How does a binder grip a surface where aspartates and glutamates surround a few exposed valines and an isoleucine? The acids are costly to strip of water, while the nonpolar side chains offer only small patches to cover. This is the problem posed by a lipocalin-like domain-containing protein from Ignavibacteria, and the binder here is a nanobody.

Target sequence: MNCFNSYFFLFLIFIAGNITAQSESSFNANFDLSRVEGVWIIDLRPTPDSEPYLKEFVIENIEGNSFSGIFYDTDFENGSFNLSWDKLYFAFTTKDASNTYFHSGYVEEEIMYGISFSPERSFTAPWRGKKND

Starting nanobody: QVQLQESGGGLVQAGGSLRLSCAASGSIGDVRYSGWYRQAPGKQRELLASILNSGGISYADSVKDRFTISRDNAKNTVYLQINSLKPEDTAVYYCNSRQREKRGTITSYWGQGTQVTVSS

The two are predicted to dock like this:
């Protein structure tokens, strides 16, 4: 085996060590789901120039990576977190009488970023939220 | 049908306290959320405090050291203790109850409001 392979292998080990330390200190190992549970105030304004349209997004009954709650005026029981990444990601669905809505997003630095989608309505809307402590 | 009635508002001097009550009557079902809101003239209605059926409580930052939400399920009543009142707390206070009627459907009930006026 030549020296080039040995040098390249040692370099990869050093880089991996640094990445691992950063990942563990900054990301998924430290998510505290008890701080996510509760009431988030979300802004569902229809356009960026509209006045704020504040509603409640309730996250409750967290069991493992699953949760239930209330989004706007609709309850749901199919919430799912993914804690494997650098942010706390979530997804869930709600239904009204005629439509299904798909919601997904993430929490970063105590701000929630979401997007809601309904194929039946050709509707896609981003929204943001903050936790009500 | 559910009816909510707020009471306990009134005129109070700055630094004073009031206890607001929200009594529910009628066909009370599976209560998922109870909240207290207020609306001052020319402003949007704002959430002050909430309590979930699980017992989880939250407060708006502006009031969390002064206001306390509680409930008495036997009386179907939700309370808001409002302490250290300031003139900027002057508003109509509303209670809200969100009740599951059937899977996936929540009906939101509102009271008529109670006026709180804080004098300097």

All structures and outcomes come from a prediction model, and none has been tested by experiment. Numbering runs sequentially along each chain, without an antibody scheme. Every swap is in the nanobody, and each mutant is compared with the template, the best design so far.

## Mutant 1

Problem: What does R32S+S108A, in CDR1 and CDR3, do to the starting design?

Solution: Predicted binding is reduced. Arg32 forms salt bridges with target Glu60 and Asp75, while Ser108 only grazes target Asp73. The mutant cannot be placed reliably, so its contacts are unknown and neither swap can be singled out.

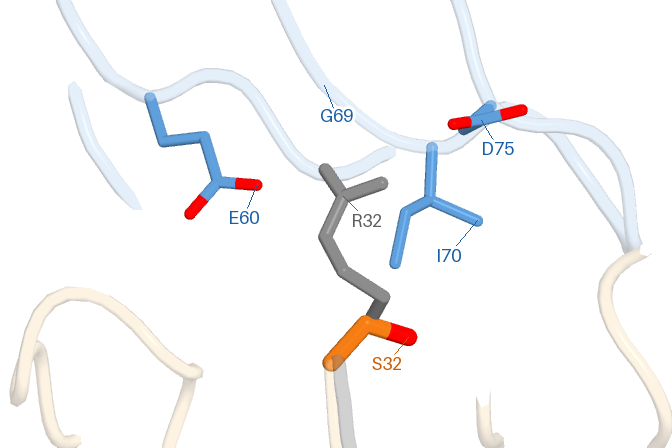
R32S is laid onto the template's pose near target Glu60 and Asp75, with the old side chain gray, the new one orange and target residues blue. Throughout, dashed lines are the polar contacts of just the one model drawn; only those that persist from model to model count as bonds in the text.

## Mutant 2

Problem: How does R103E+I106V, both in CDR3, compare?

Solution: It underperforms in silico, with no dependable pose. Arg103 pairs with target Glu77, and Ile106 rests against target Ile70, Asp73 and Asp75. Either the charge reversal or valine's shorter reach could be responsible.

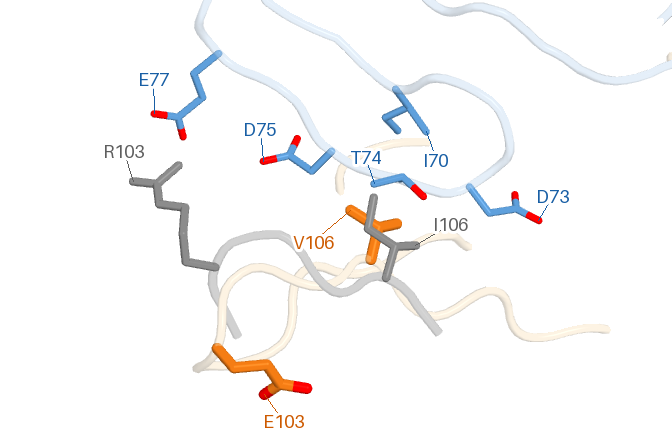
I106V and R103E are shown with target Ile70, Asp73, Asp75 and Glu77.

## Mutant 3

Problem: What follows from G104I+S108A in CDR3?

Solution: By the model, this mutant is less likely to bind, and its position is uncertain. The backbone of Gly104 hydrogen-bonds to target Asp75, a close approach that branched isoleucine may obstruct. The accompanying loss of Ser108's hydroxyl prevents a firm assignment.

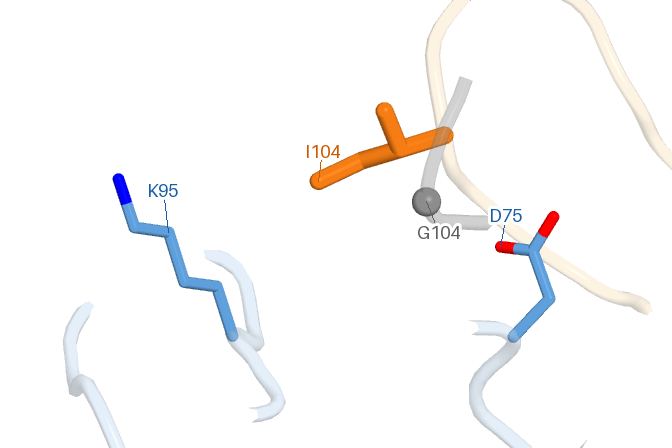
G104I is overlaid on the template's pose near target Asp75 and Lys95.

## Mutant 4

Problem: How does R32Q+G104L fare?

Solution: It is inferior by the score and yields no trustworthy complex. Glutamine lacks the charge behind Arg32's salt bridges, and leucine again puts nonpolar bulk beside target Asp75. That repetition suggests limited room at 104.

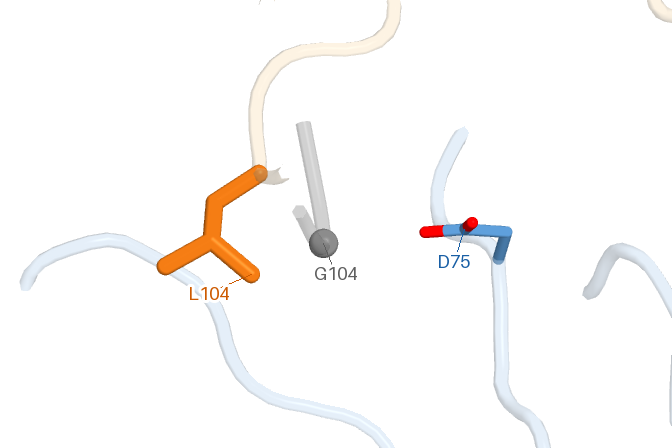
G104L is placed on the template's pose beside target Asp75.

## Mutant 5

Problem: What happens with S50N+R100E+I106W, spanning CDR2 and CDR3?

Solution: Predicted binding is reduced, and no clear pose emerges. Arg100 bridges target Asp75 and Glu77, which would probably repel a glutamate. Tryptophan may also overfill Ile106's space, while asparagine offers little to target Val39, which Ser50 just brushes.

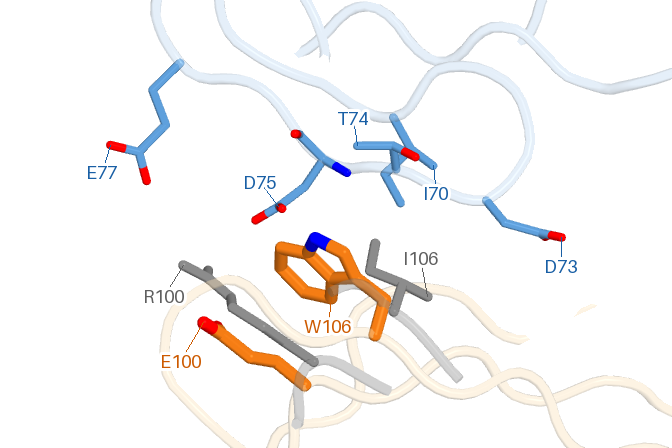
I106W and R100E are superimposed on the template's pose near target Ile70, Asp75 and Glu77.

## Mutant 6

Problem: What is the effect of R32V+R103H?

Solution: Predicted binding is essentially unchanged, and the template stays. Val32 only skims target Glu60 and Ile70, and His103 has no lasting partner. Both arginines' salt bridges vanish, along with Arg100's bridge to target Glu77 and Gly104's hydrogen bond. New packing of Leu52 on target Gly38 and Val39 may compensate. Neither arginine appears indispensable, so lost charge at 32 cannot by itself explain the earlier results.

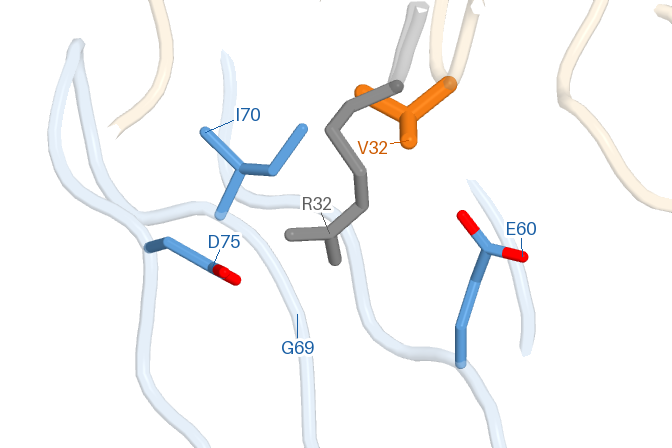
R32V is shown with target Glu60, Ile70 and Asp75.

## Mutant 7

Problem: How does CDR2 respond to L52R+N53S?

Solution: The mutant underperforms in silico and cannot be positioned with confidence. Leu52 covers target Val58, whereas Asn53 has no steady contact. A charged group probably suits this nonpolar spot poorly, however acidic the surroundings.

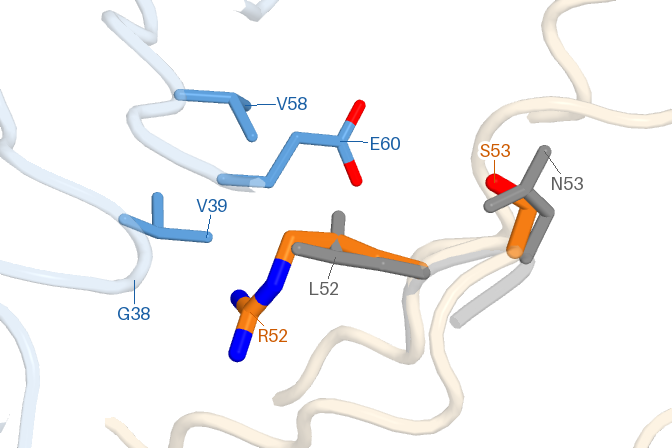
L52R and N53S are laid onto the template's pose near target Val39, Val58 and Glu60.

## Mutant 8

Problem: What do two glycines in CDR2, S50G+S58G, do?

Solution: The model rates binding as less likely and offers no firm pose. Ser58 lies against target Val39, and Ser50 touches it lightly. Removing both side chains may uncover the valine and loosen the binder's backbone.

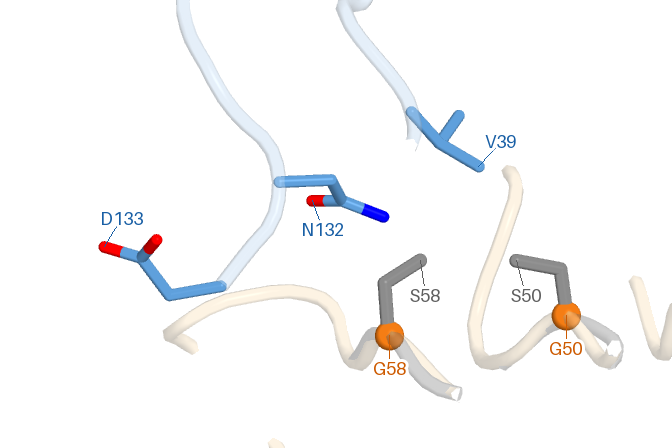
S58G and S50G are overlaid on the template's pose near target Val39, Asn132 and Asp133.

## Mutant 9

Problem: How do the rings introduced by R100F+I106H perform?

Solution: The mutant is inferior by the score, with its placement unresolved. Phenylalanine cannot replace Arg100's salt bridges to target Asp75 and Glu77. Flat, polar histidine may also fit against target Ile70 less well than isoleucine does.

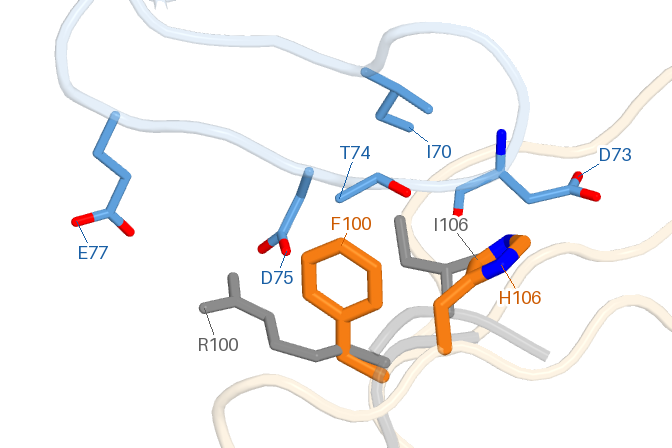
I106H and R100F are set on the template's pose near target Ile70, Asp75 and Glu77.

## Mutant 10

Problem: What comes of R32T+R98Y, in CDR1 and CDR3?

Solution: Predicted binding is reduced, leaving no reliable complex to inspect. Arg98 pairs with target Glu56 and hydrogen-bonds to the backbone of target Tyr72. Since position 32 can lose its charge in Mutant 6, neutral tyrosine at 98 is a plausible, unproven cause.

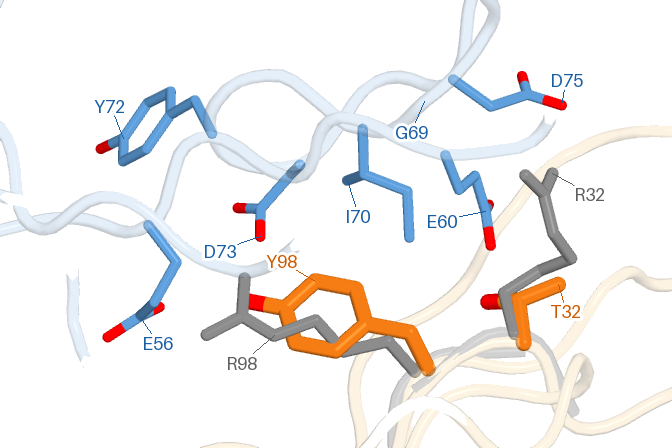
R98Y and R32T are superimposed on the template's pose near target Glu56, Glu60, Tyr72 and Asp75.

## Mutant 11

Problem: Where does R32K+L52N+S54Y rank?

Solution: It underperforms in silico, without a settled pose. Lysine preserves the charge at 32, but asparagine replaces the leucine covering target Val58, and tyrosine adds bulk where Ser54 grazes target Glu60. Together with Mutant 7, this suggests that 52 prefers a nonpolar side chain.

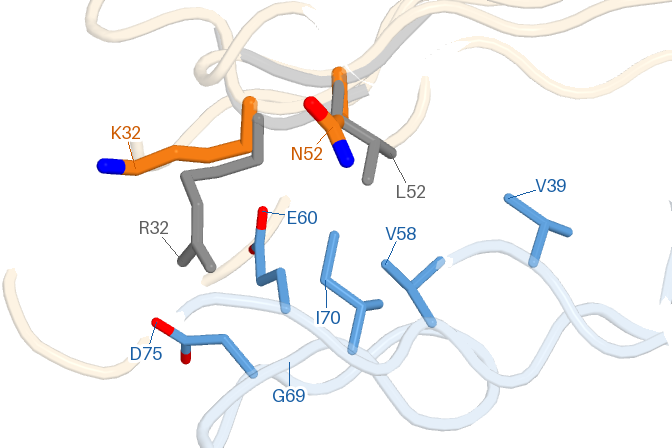
R32K and L52N are laid onto the template's pose near target Val58, Glu60 and Asp75.

## Mutant 12

Problem: What results from Y33L+S50T, in CDR1 and CDR2?

Solution: Binding is less likely, by the model, and the arrangement is uncertain. Tyr33 lies on target Val58, and leucine lacks both its broad ring and its hydroxyl. Threonine adds a methyl near target Val39, with an effect that cannot be separated.

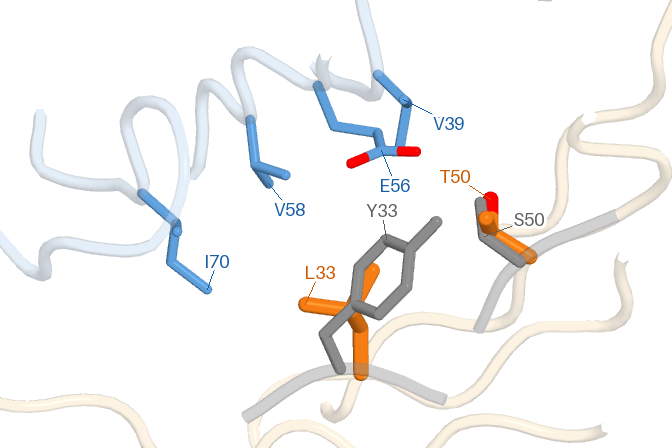
Y33L and S50T are shown with target Val39, Glu56, Val58 and Ile70.

## Mutant 13

Problem: How does S54G+I106H measure up?

Solution: It is inferior by the score and has no convincing pose. Ser54 makes only marginal contact with target Glu60, so suspicion falls on the loss of Ile106's packing. Valine, tryptophan and histidine at 106 all appear in poorer mutants, though never alone.

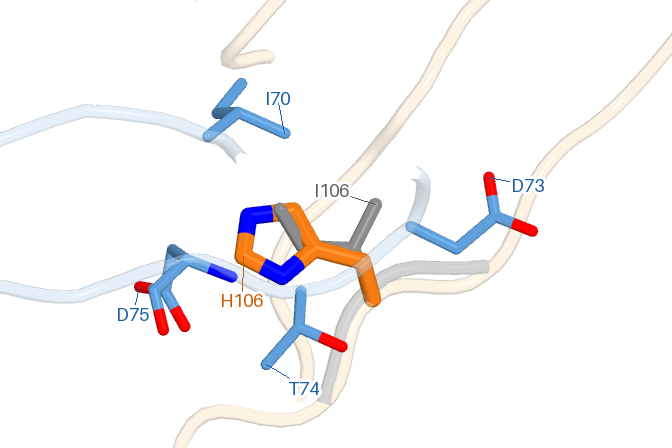
I106H is overlaid on the template's pose near target Ile70, Asp73 and Asp75.

## Mutant 14

Problem: What does Y59D+R100S do?

Solution: Predicted binding is reduced, and the new contacts cannot be trusted. Tyr59 shares a backbone hydrogen bond with target Asp133. Aspartate could keep that bond but would bring like charges together, while serine gives up Arg100's salt bridges.

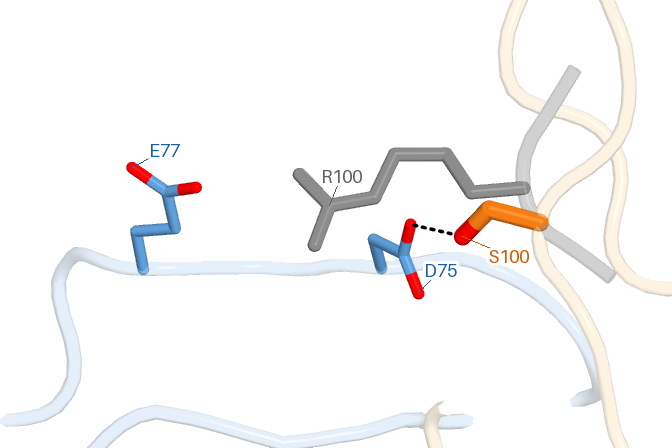
R100S is shown with target Asp75 and Glu77.

## Mutant 15

Problem: What is the outcome of S50L+G104S?

Solution: Predicted binding is improved, and this mutant becomes the template. Leu50 packs against target Val39, which serine hardly reached. Ser104 rests on target Asp75 and forms a backbone-to-backbone hydrogen bond with it. Tyr33 gains a hydrogen bond to target Glu56 and packing on target Ile70, although Arg100 loses target Glu77 and Arg98 comes near the like-charged target Lys55.

Leucine plausibly supplies nonpolar reach that asparagine, glycine and threonine lack at 50, and serine may fit at 104 where isoleucine and leucine are too large. The two swaps share the credit.

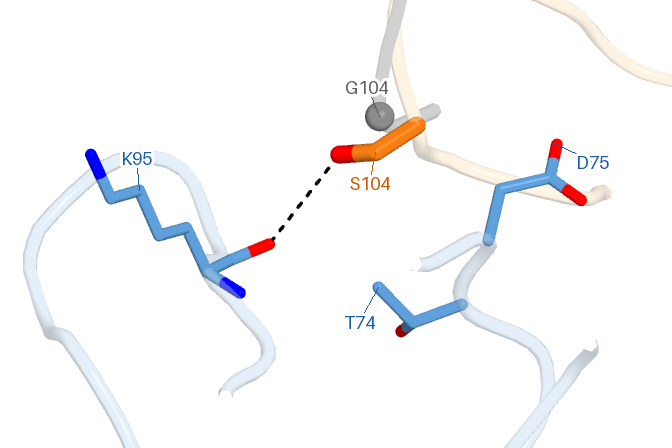
G104S is shown with target Thr74, Asp75 and Lys95.

## Mutant 16

Problem: What does G56K+R100K+R103E do to this template?

Solution: The mutant outperforms it in silico, and all three swaps carry forward. Lys56 hydrogen-bonds to the backbone of target Glu37, where glycine had no steady contact, though it sits near target Lys131. Lys100 keeps the salt bridge to target Asp75 and adds packing, consistent with a preference for positive charge there. Like-charge approaches of Asp61 to target Asp133 and of Arg98 to target Lys55 also disappear.

Arg103 only grazes target Asp75 in this template, and Glu103 has no steady contact. That may be why the reversal is tolerated here, whereas in Mutant 2 it removes a salt bridge and comes with I106V.

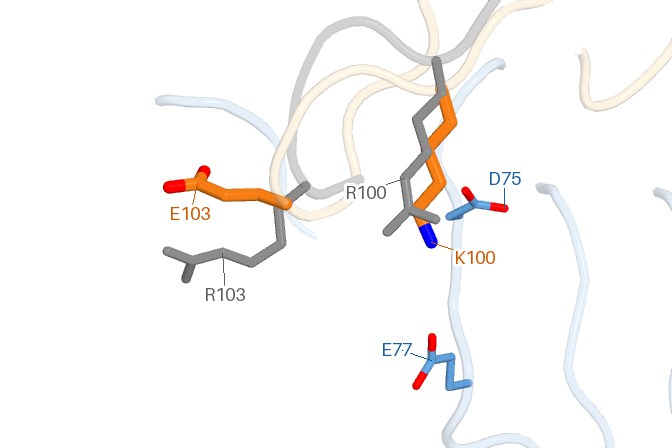
R100K and R103E are shown with target Asp75 and Glu77.

## Mutant 17

Problem: How does N53G+I57L, both in CDR2, compare?

Solution: It is superior by the score and becomes the template. Position 53 has no steady contact before or after, and Leu57 merely brushes target Asp133, where isoleucine had no regular partner. Lys56 is no longer close to target Lys131, which may ease repulsion, but these contacts do not fully explain the gain.

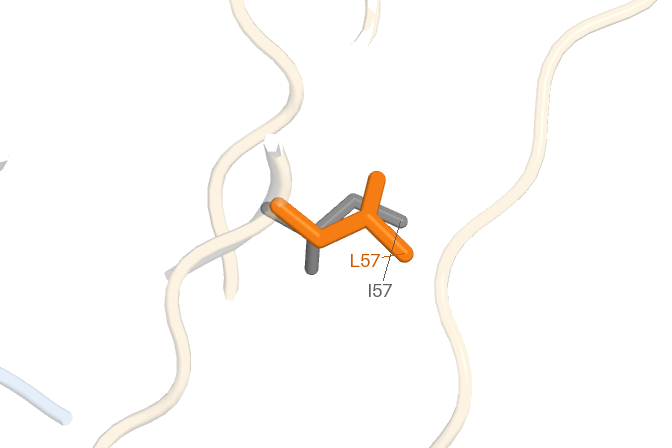
I57L is shown with no target residue near enough to draw.

## Mutant 18

Problem: What follows from Y33I+E101T+K102G, in CDR1 and CDR3?

Solution: By the model, it is less likely to bind, so the template stays. Ile33 still packs on target Ile70 but loses tyrosine's contact with target Val58 and its hydrogen bond to target Glu56. Tyr37 and Lys100 also lose packing on target Glu56 and Asp75, respectively. Positions 101 and 102 have no steady contacts either way, so the lost tyrosine is the likeliest cause, in keeping with Mutant 12.

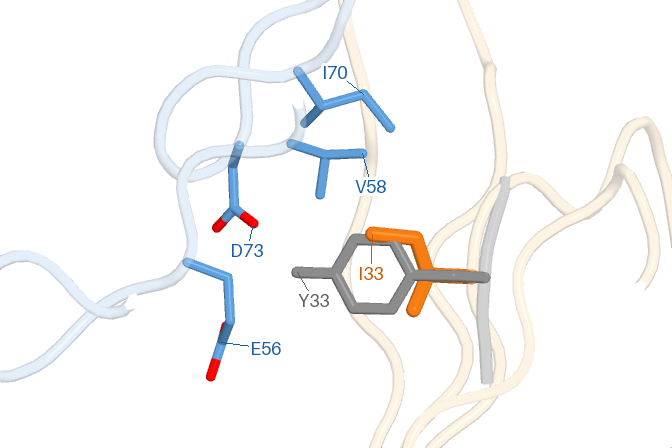
Y33I is shown with target Glu56, Val58, Ile70 and Asp73.

## The resulting design

The best design is Mutant 17, carrying S50L+N53G+G56K+I57L+R100K+R103E+G104S. Its predicted binding is greatly improved over the start, although the modelled interface is only moderately confident.

Final nanobody: QVQLQESGGGLVQAGGSLRLSCAASGSIGDVRYSGWYRQAPGKQRELLALILGSGKLSYADSVKDRFTISRDNAKNTVYLQINSLKPEDTAVYYCNSRQKEKESTITSYWGQGTQVTVSS

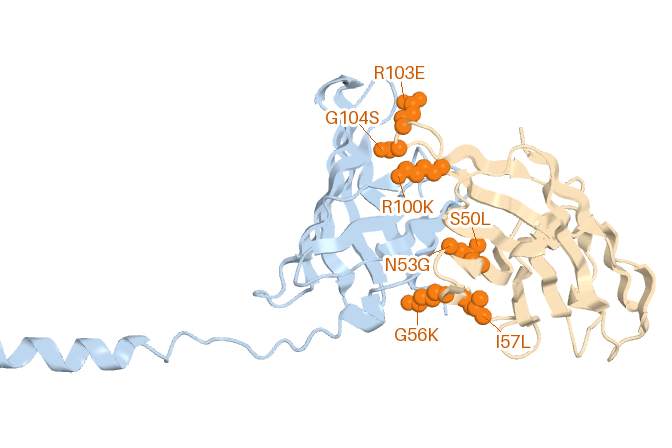
The whole final complex shows the target in pale blue and the binder in pale orange, with side chains that differ from the start as orange spheres.

## What this target wants

The predictions favor nonpolar cover for the target's exposed strands: binder Leu50 on target Val39, Leu52 on target Val58, and Ile106 on target Ile70 and the adjacent aspartates. Binder Tyr33 suits both chemistries, spanning target Val58 and Ile70 while hydrogen-bonding to target Glu56, which framework Tyr37 and Leu47 also contact.

They favor positive charge at particular places: binder Arg98 against target Glu56 and Asp73, and lysine or arginine at 100 against target Asp75. Binder Arg32 still bridges target Glu60 and Asp75 but seems replaceable in at least one context, and 103 need not be positive. Backbone hydrogen bonds secure the edges, joining binder Tyr59 to target Asp133, Ile106 to target Asp73, and a small residue at 104 to target Asp75.

They disfavor bulky nonpolar side chains at binder position 104, polar ones at 52, aliphatic ones at 33, neutral or acidic ones at 100, and smaller or ring-bearing replacements for Ile106. Because every mutant combines swaps, each of these preferences remains an inference.